Side-chain changes in a minibinder designed against a sigma-70 region 4 protein

The target was the RNA polymerase sigma-70 region 4 domain-containing protein of Lentilactobacillus senioris, or possibly one domain of it: MVFNAKKYIESILHDYPYCDQYINDRVKNMVQEAAEESLRNSNKDLTEKQIKEALYDGYKDPTIKDPKIWALKRDNNLAGLQDNQDVINACLAELNEHDLKIIAAVFFSDYRTATEAAEHLHVSGAKVSRVANKFIKAVAKRKGFEL

The starting design was an 85-residue minibinder: MSFREAFWDFFVDPDSLESFLAVLARSAEERDLSDEQKELVKQLVDAAKARKAVSDDPSASNKEKREAFIEPIKIFFLLKDVLDE

The two are predicted to dock like this:
């Protein structure tokens, strides 16, 4: 399979509204797995729920250095989701409101085409394409891709 | 008017807030929502009101404007497949 940087950037832009949910789901899955390992390897009287609560509390506390908590904080998939969110947020912060509406309509809405977005916003399809392509290039640059 | 259409009309023109909230309430009442989904509906109401309030505030910072702009979209995507029929 040939890597296509533009398609990758478009995919993370379409996923952007779900980033918080995806991050929370990843943390939940990692906490579940860590709790199950803890139960298998311990004679403690703690319930699974109590262990999960301790893991969540440790994950949220930046001062905790427990090895299991440290592994949660350093997960590569989680770091990737957070980086995507941070990069896109930084690029969105540079847009005026008009261009922000265009980007939201193109990537974050459920309109099926740029023409649909342009009609709703009462702007030309050429303007929509120009703003969208410039934004894709800005995100790509921050991610380290040259488009 | 569908939930999807009402949301995007409000998003483009925050003066449509009350129309959107009416559609949101009706859409939520027509469905058997989970407790998590009901909380998301409440969060969308709050985010929509914040979008409108920031839109009306000429002294709002650029950060406030962008946060109020983006947050309703994030919540909309969590609810759209449930509320839009």
């Amino acid at each position: 399979m040939v890597f296509n940087a533009k398609k990758y950037i478009e995919s993370i832009l379409h996923d952007y509204p779900y980033c918080d949910q995806y991050i929370n789901d990843r943390v939940k899955n990692m906490v579940q797995e860590a709790a199950e390992e803890s139960l298998r390897n311990s004679n403690k009287d703690l319930t699974e729920k109590q262990i999960k609560e301790a893991l969540y509390d440790g994950y949220k506390d930046p001062t905790i250095k427990d090895p299991k908590i440290w592994a949660l904080k350093r997960d590569n998939n989680l770091a990737g989701l957070q980086d995507n969110q941070d990069v896109i947020n930084a690029c969105l912060a540079e847009l005026n409101e008009h261009d922000l509406k265009i980007i939201a309509a193109v990537f974050f809405s459920d309109y099926r085409t740029a023409t649909e977005a342009a009609e709703h916003l009462h702007v030309s399809g050429a303007k929509v394409s120009r703003v969208a392509n410039k934004f894709i290039k800005a995100v790509a640059k921050r991610k380290g891709f040259e488009l | 008017m569908s939930f999807r259409e009402a949301f995007w009309d409000f998003f483009v023109d925050p003066d449509s807030l009350e129309s959107f909230l009416a559609v949101l309430a009706r859409s939520a009442e027509e469905r058997d929502l989970s407790d998590e989904q009901k909380e998301l509906v409440k969060q969308l109401v709050d985010a929509a009101k914040a979008r409108k309030a920031v839109s009306d505030d000429p002294s709002a910072s650029n950060k406030e404007k962008r946060e109020a702009f983006i947050e309703p979209i994030k919540i909309f995507f969590l609810l759209k497949d449930v509320l839009d029929e």

The site on the target was mostly helical. It included a nonpolar surface formed by L92, L100, A104, A105 and F108, a patch around Y16, P17 and Y18, and a loop from S109 to Y111. Charged and polar residues, including D20, E97, K101, D110, E116 and H120, lay among these. The binder faced the site chiefly with helices 1 and 4.

All structures and outcomes described here were computed by a structural model and remain unverified by measurement. Each trial altered the working design, meaning the best binder up to that point.

The first trial combined R4N and F69A. The binder's R4, in helix 1, had formed a salt bridge with the target's D110, while F69, in helix 4, had rested against L100, K101 and A104. Predicted binding was weaker than that of the working design, and the variant could not be placed reliably on the target. Losing either the charge pair or the large nonpolar ring could have been responsible.

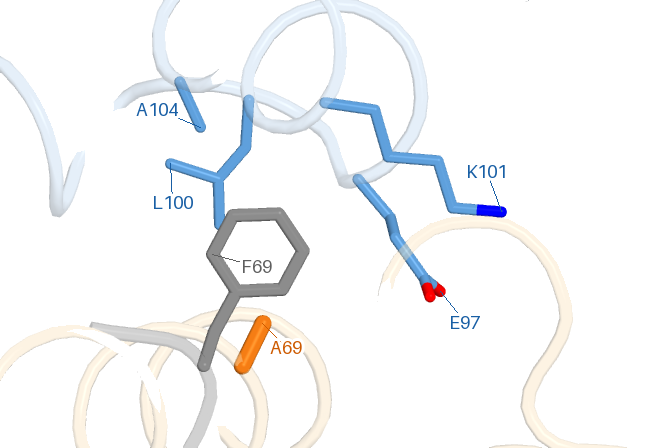
F69A beside the target's E97, L100, K101 and A104, with the old side chain in gray, the new one in orange and target residues in blue. Each close-up shows one of several predicted models, with close polar atoms joined by dashes; the description keeps to bonds found in a majority of the models.

The second trial paired R51P with F69L. R51, in helix 3, had bridged to the target's E97 while lying near the like charge of K101, and F69 had covered L100, K101 and A104. The model judged the pair detrimental and found no dependable binding position. Proline may have disturbed the helix, and leucine may have been a poor substitute for a flat ring.

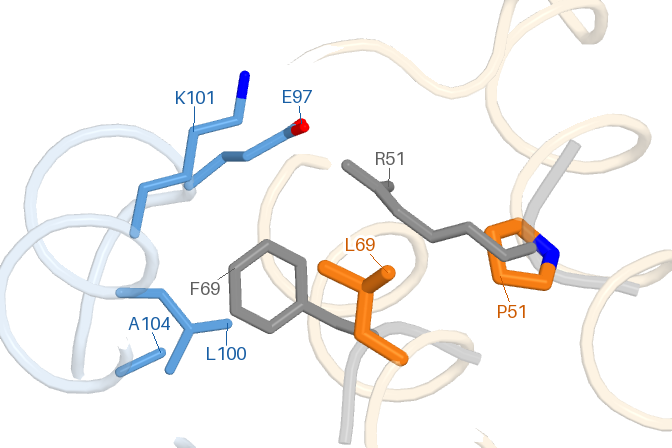
F69L and R51P laid onto the earlier design's pose, with the target's E97, L100, K101 and A104.

In the third trial, R4L and R51K replaced the arginines that had paired with the target's D110 and E97, respectively. According to the prediction, the binder became worse at holding the target. Its placement was again uncertain. Lysine preserved the charge at position 51, so suspicion fell more naturally on leucine, which cannot form a salt bridge, but neither change was tested alone.

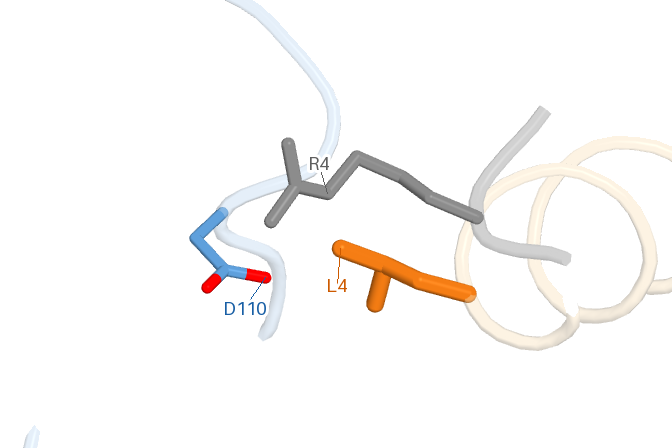
R4L beside the target's D110.

The fourth trial joined R4L to F76L. R4 had paired with the target's D110, whereas F76, in helix 4, had made no consistent contact. Predicted affinity was compromised, and no clear binding arrangement emerged. Loss of the salt bridge was a plausible cause, although an indirect effect of F76L could not be excluded.

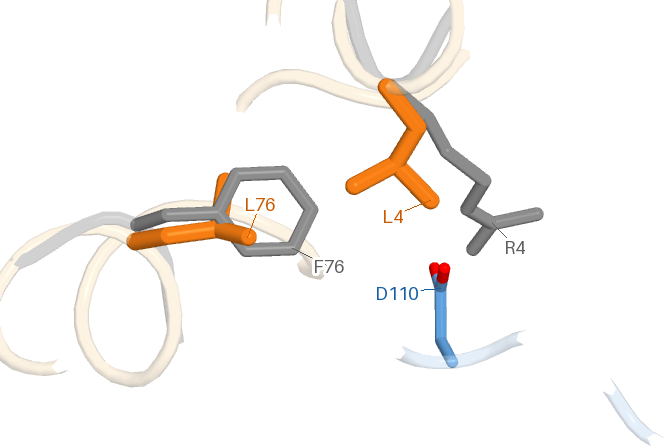
R4L and F76L laid onto the earlier design's pose, with the target's D110.

The fifth trial introduced R4N and R51H, again replacing the partners of the target's D110 and E97. The variant was expected to bind more weakly, and its position was unresolved. Both new side chains were shorter and largely uncharged, and so probably less suited to acidic partners. The starting sequence remained the working design.

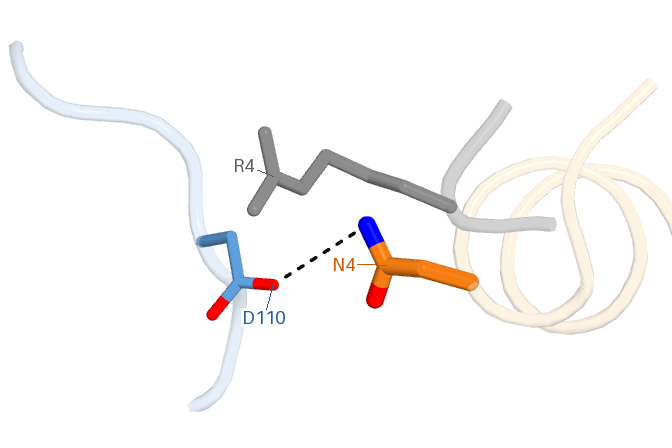
R4N beside the target's D110.

The sixth trial made one change in helix 1, W8K, where the tryptophan had leaned on the target's F108 and S109. The model rated it beneficial. K8 lay along D110 and Y111 and formed salt bridges with D110 and E116, suggesting that a flexible, positive side chain suited this acidic region better than a bulky ring. Elsewhere, the binder's F11 gained contact with A105, while R4 fitted less closely against D110, R51 lost its bridge to E97 and I70 left L92. W8K was carried forward.

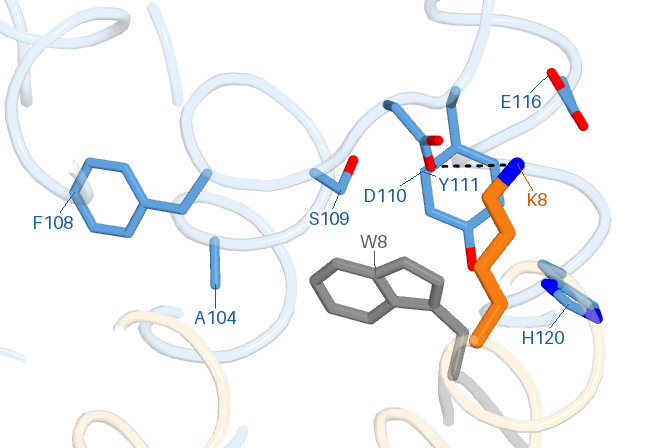
W8K with the target's F108, S109, D110, Y111 and E116 among the residues drawn.

The seventh trial combined S16N and I70L. The binder's S16 sat in a loop without a regular partner, and I70, in helix 4, by then touched the target's F108. The prediction was that the binder held the target far better. N16 remained without a partner and L70 still met F108, so the contacts did not explain the gain. Leucine's shape or greater preference for helices may have helped, as might an effect of asparagine on the loop. Both changes entered the working design.

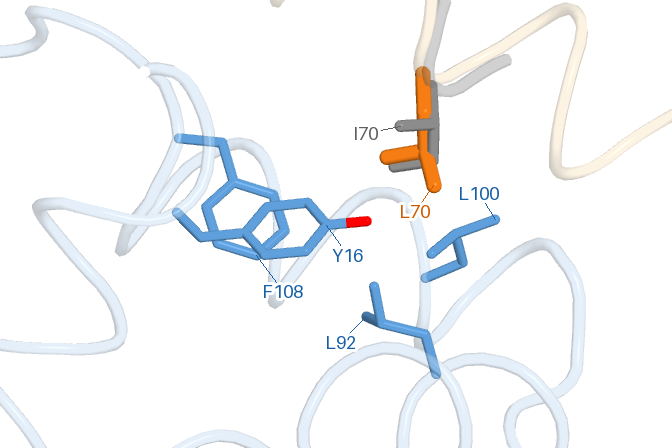
I70L with the target's Y16, L92, L100 and F108.

The eighth trial tested F69V with L78S, both in helix 4. F69 had spanned the target's L100, K101 and A104, and L78 had touched Q21. Computed affinity was severely compromised. V69 reached only L100, and S78 scarcely grazed Q21. The binder's K80 took over from K8 in bridging to D110, and D9 lost a hydrogen bond to H120. The smaller side chains probably left too much of the site uncovered, and the pair was discarded.

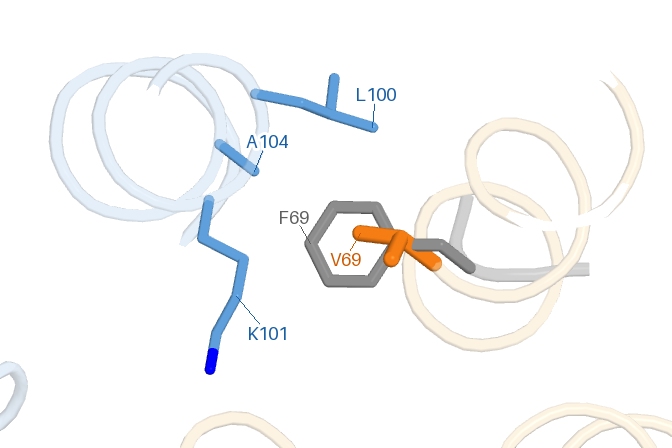
F69V with the target's L100, K101 and A104.

The ninth trial was F11M, at a helix 1 position that had contacted the target's A104 and A105. Predicted binding was on par with that of the working design. M11 gave up those contacts and only brushed K101, which suggested that the ring was not essential. The change was not adopted.

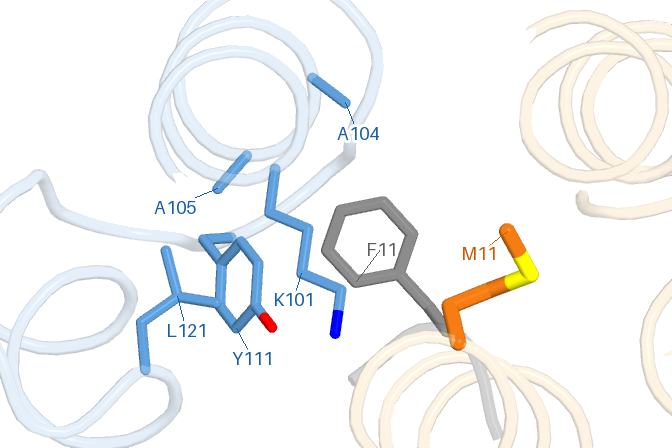
F11M with the target's K101, A104, A105, Y111 and L121.

The tenth trial paired V12A with D84A. V12 had touched the target's H120 and made a backbone hydrogen bond to K101, while D84, in a loop, had no lasting contact. The model found the pair inconsequential. A12 lost H120 but kept the hydrogen bond, as a backbone interaction would allow, and A84 stayed clear of the target. The binder's F11 gained Y111, and K80 again replaced K8 in the bridge to D110. Neither change was retained.

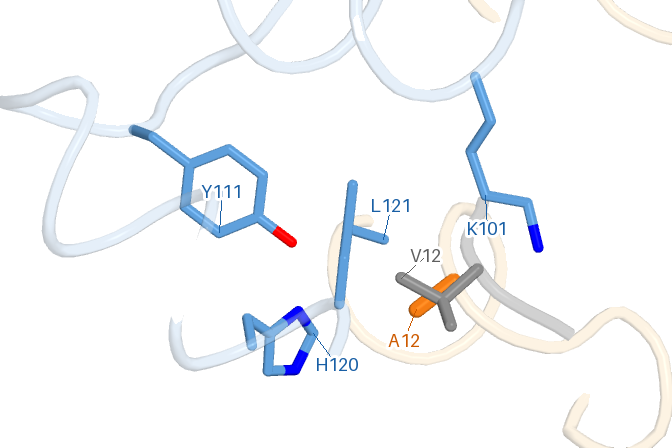
V12A with the target's K101, Y111, H120 and L121.

The eleventh trial brought together I73Y and F76N in helix 4. I73 had rested on the target's F108, and F76 had by then come to lie against D110. The binder was predicted to be much worse at holding the target. Y73 touched A104, F108 and S109, but N76 had no stable partner. The binder's F11 gained L121, while F77 lost S109. Tyrosine may have crowded the interface despite its wider reach, or the ring at position 76 may have been missed.

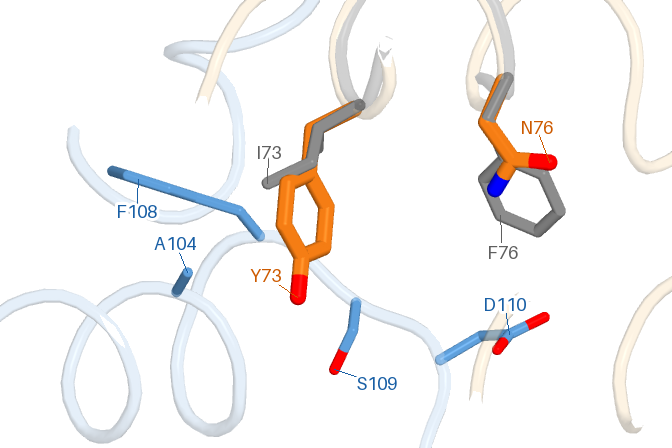
I73Y and F76N with the target's A104, F108, S109 and D110.

The twelfth trial combined F69N with I73Y, replacing the side chains that had met the target's L100, K101 and A104, and its F108, respectively. Expected affinity fell sharply, and the model could not settle on a placement. A polar amide over a largely nonpolar surface and added bulk beside F108 were both plausible liabilities.

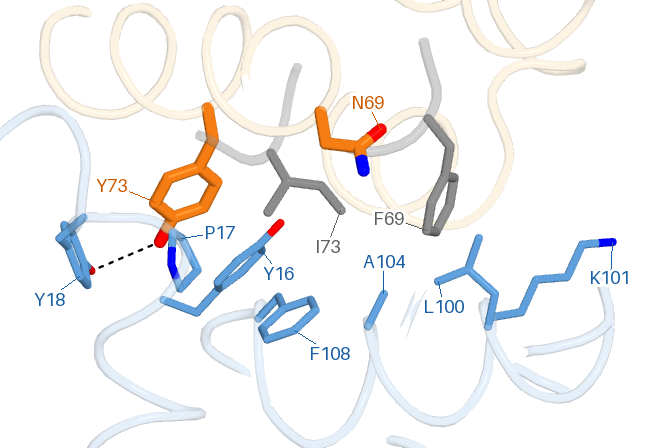
I73Y and F69N with target residues including L100, K101, A104 and F108.

The thirteenth trial made I73V and F77W. I73 had touched the target's F108, and F77, one helical turn along, had contacted P17, Y18, F108 and S109. Modelled binding was weaker than that of the working design. V73 kept F108, and W77 added D110 to the earlier contacts. The binder's K8 gained a hydrogen bond to the D110 backbone, but D9 lost its bond to H120. Valine may have fitted too loosely or tryptophan too tightly, and the working design stood.

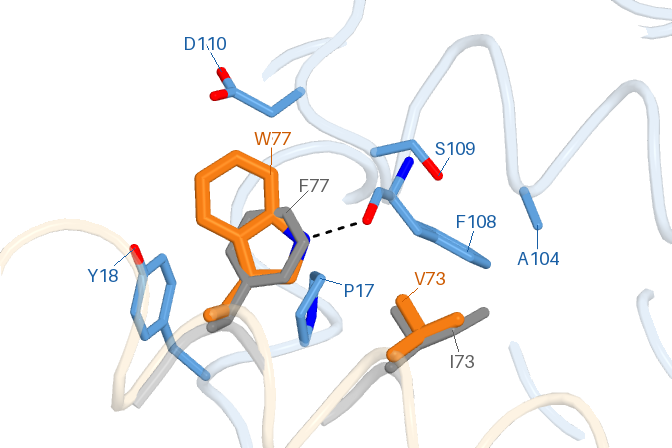
I73V and F77W with target residues including P17, Y18, F108, S109 and D110.

The fourteenth trial was D9N, at the helix 1 residue that had hydrogen-bonded to the target's H120. The computed effect was negligible. N9 made the same bond, implying that a polar group sufficed without a negative charge. Aspartate stayed in the working design.

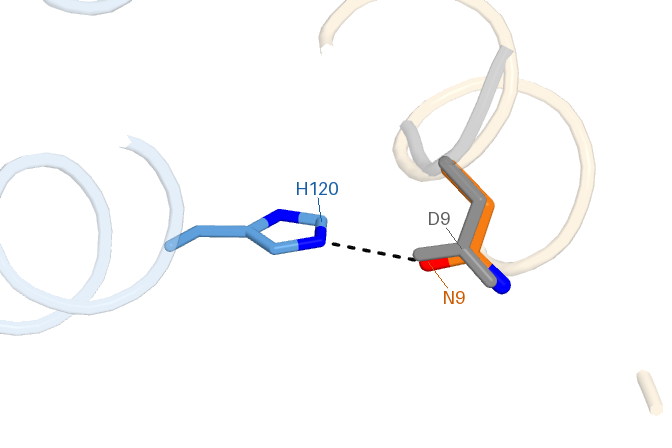
D9N beside the target's H120.

The fifteenth trial paired F76Y with F77A. F76 had lain against the target's D110, and F77 against P17, Y18, F108 and S109. According to the prediction, the binder became better at holding the target. Y76 kept its contact with D110 and added a hydrogen bond to it, A77 touched only Y18, and the binder's K8 lost its bridge to D110. The tyrosine hydroxyl offered a natural explanation, although alanine might also have relieved crowding. Both changes were carried forward.

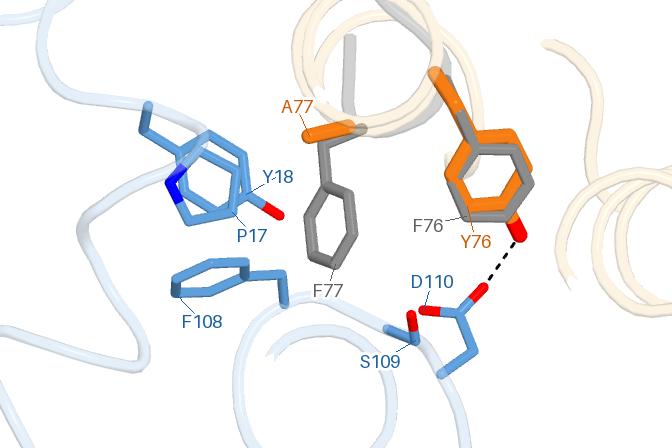
F76Y and F77A with the target's P17, Y18, F108, S109 and D110.

The sixteenth trial combined K8W and I73L. K8 had contacted the target's D110 and Y111 and bridged to E116, while I73 had met F108. Predicted affinity was heavily compromised. W8 touched only S109, and L73 remained on F108. The binder's R4 gained Y111, but F11 lost A105 and Y76 drew back from D110. The result agreed with the earlier preference for a positive charge at position 8, though leucine may have shared responsibility.

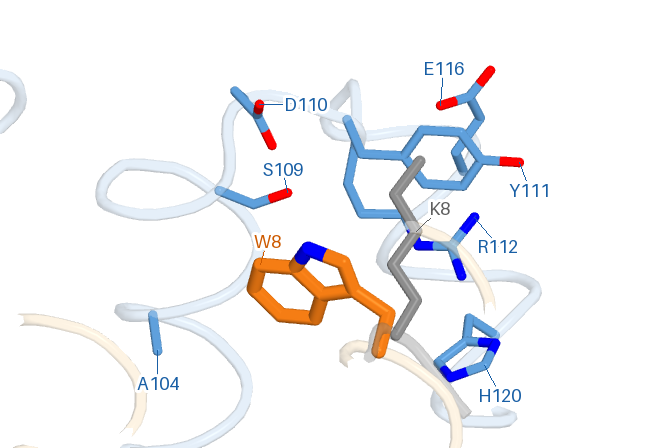
K8W with target residues including S109, D110, Y111 and E116.

The seventeenth trial introduced R66Y and F69S in helix 4. R66 had stretched across the target's L92, A93 and L100, and F69 across L100, K101 and A104. The variant was expected to bind far more weakly, and no trustworthy arrangement was found. Serine offered little nonpolar surface, and a rigid tyrosine may have been unable to follow the path of arginine's flexible chain.

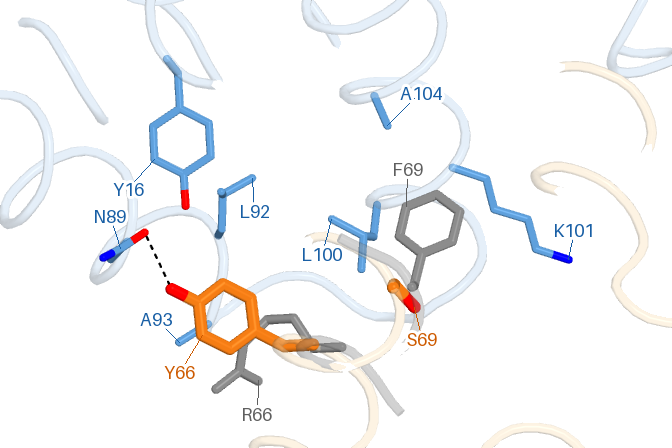
R66Y and F69S with target residues including L92, A93, L100, K101 and A104.

The eighteenth trial made F69W alone, replacing the ring that had met the target's L100, K101 and A104. The model judged it strongly detrimental. W69 retained L100 and K101 but lost A104, and the binder's R51 moved away from the like charge of K101. Since variants with smaller residues here had also fared poorly, the surface appeared to favor the particular size and shape of phenylalanine, which was kept.

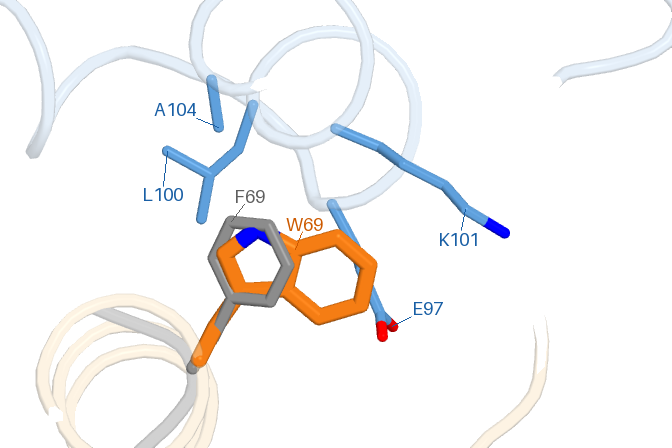
F69W with the target's E97, L100, K101 and A104.

The nineteenth trial was K8R, where lysine had touched the target's D110 and Y111 and paired with E116. The binder was predicted to be no better or worse at holding the target. R8 kept Y111 and bridged to D110 instead of E116, suggesting that the positive charge mattered more than the choice of acidic partner. Lysine was retained.

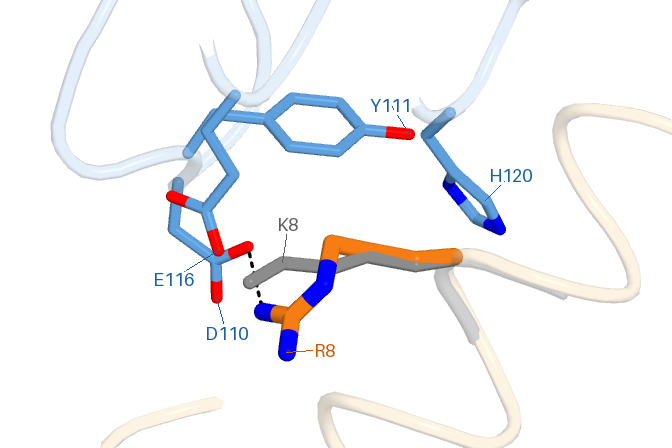
K8R with the target's D110, Y111, E116 and H120.

The best design overall came from the fifteenth trial and carried W8K, S16N, I70L, F76Y and F77A. It was predicted to bind far better than the starting design, with a confidently modelled interface.

Its sequence was: MSFREAFKDFFVDPDNLESFLAVLARSAEERDLSDEQKELVKQLVDAAKARKAVSDDPSASNKEKREAFLEPIKIYALLKDVLDE

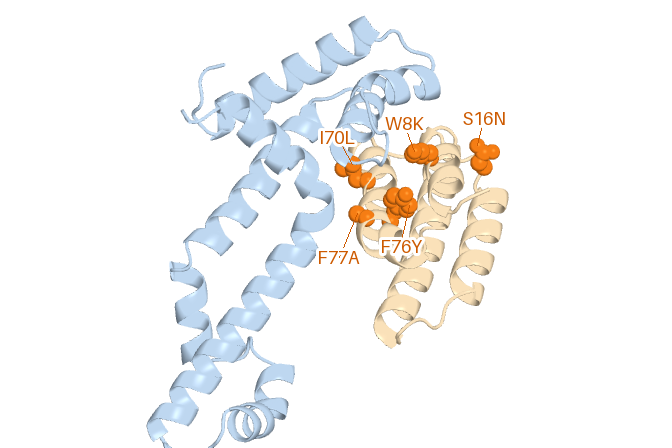
The final complex, with the target in pale blue, the binder in pale orange and the side chains that differ from the start as orange spheres.

Taken together, the predictions favored a closely fitted nonpolar core supported by positive and hydrogen-bonding side chains. In the core, they favored phenylalanine at binder position 69, over the target's L100, K101 and A104, with L70 and I73 against F108 and R66 lying across L92, A93 and L100. Around the target's D110 and E116, they favored lysine or arginine at position 8 and tyrosine at 76, accompanied by alanine at 77, with R4 and K80 also bridging to D110. The support for L70, Y76 and A77 came from paired changes, and the loop residue N16 may have shared the credit with L70.

Binder positions 9, 11, 12 and 84 tolerated the replacements tried. The predictions argued against tryptophan at position 8 and against either enlarging or shrinking F69. Replacing R4, R51 or I73 also looked unwise, though each was changed only alongside another residue. A side chain that reached more of this target did not necessarily improve predicted binding, and shape and charge appeared to be the better guides.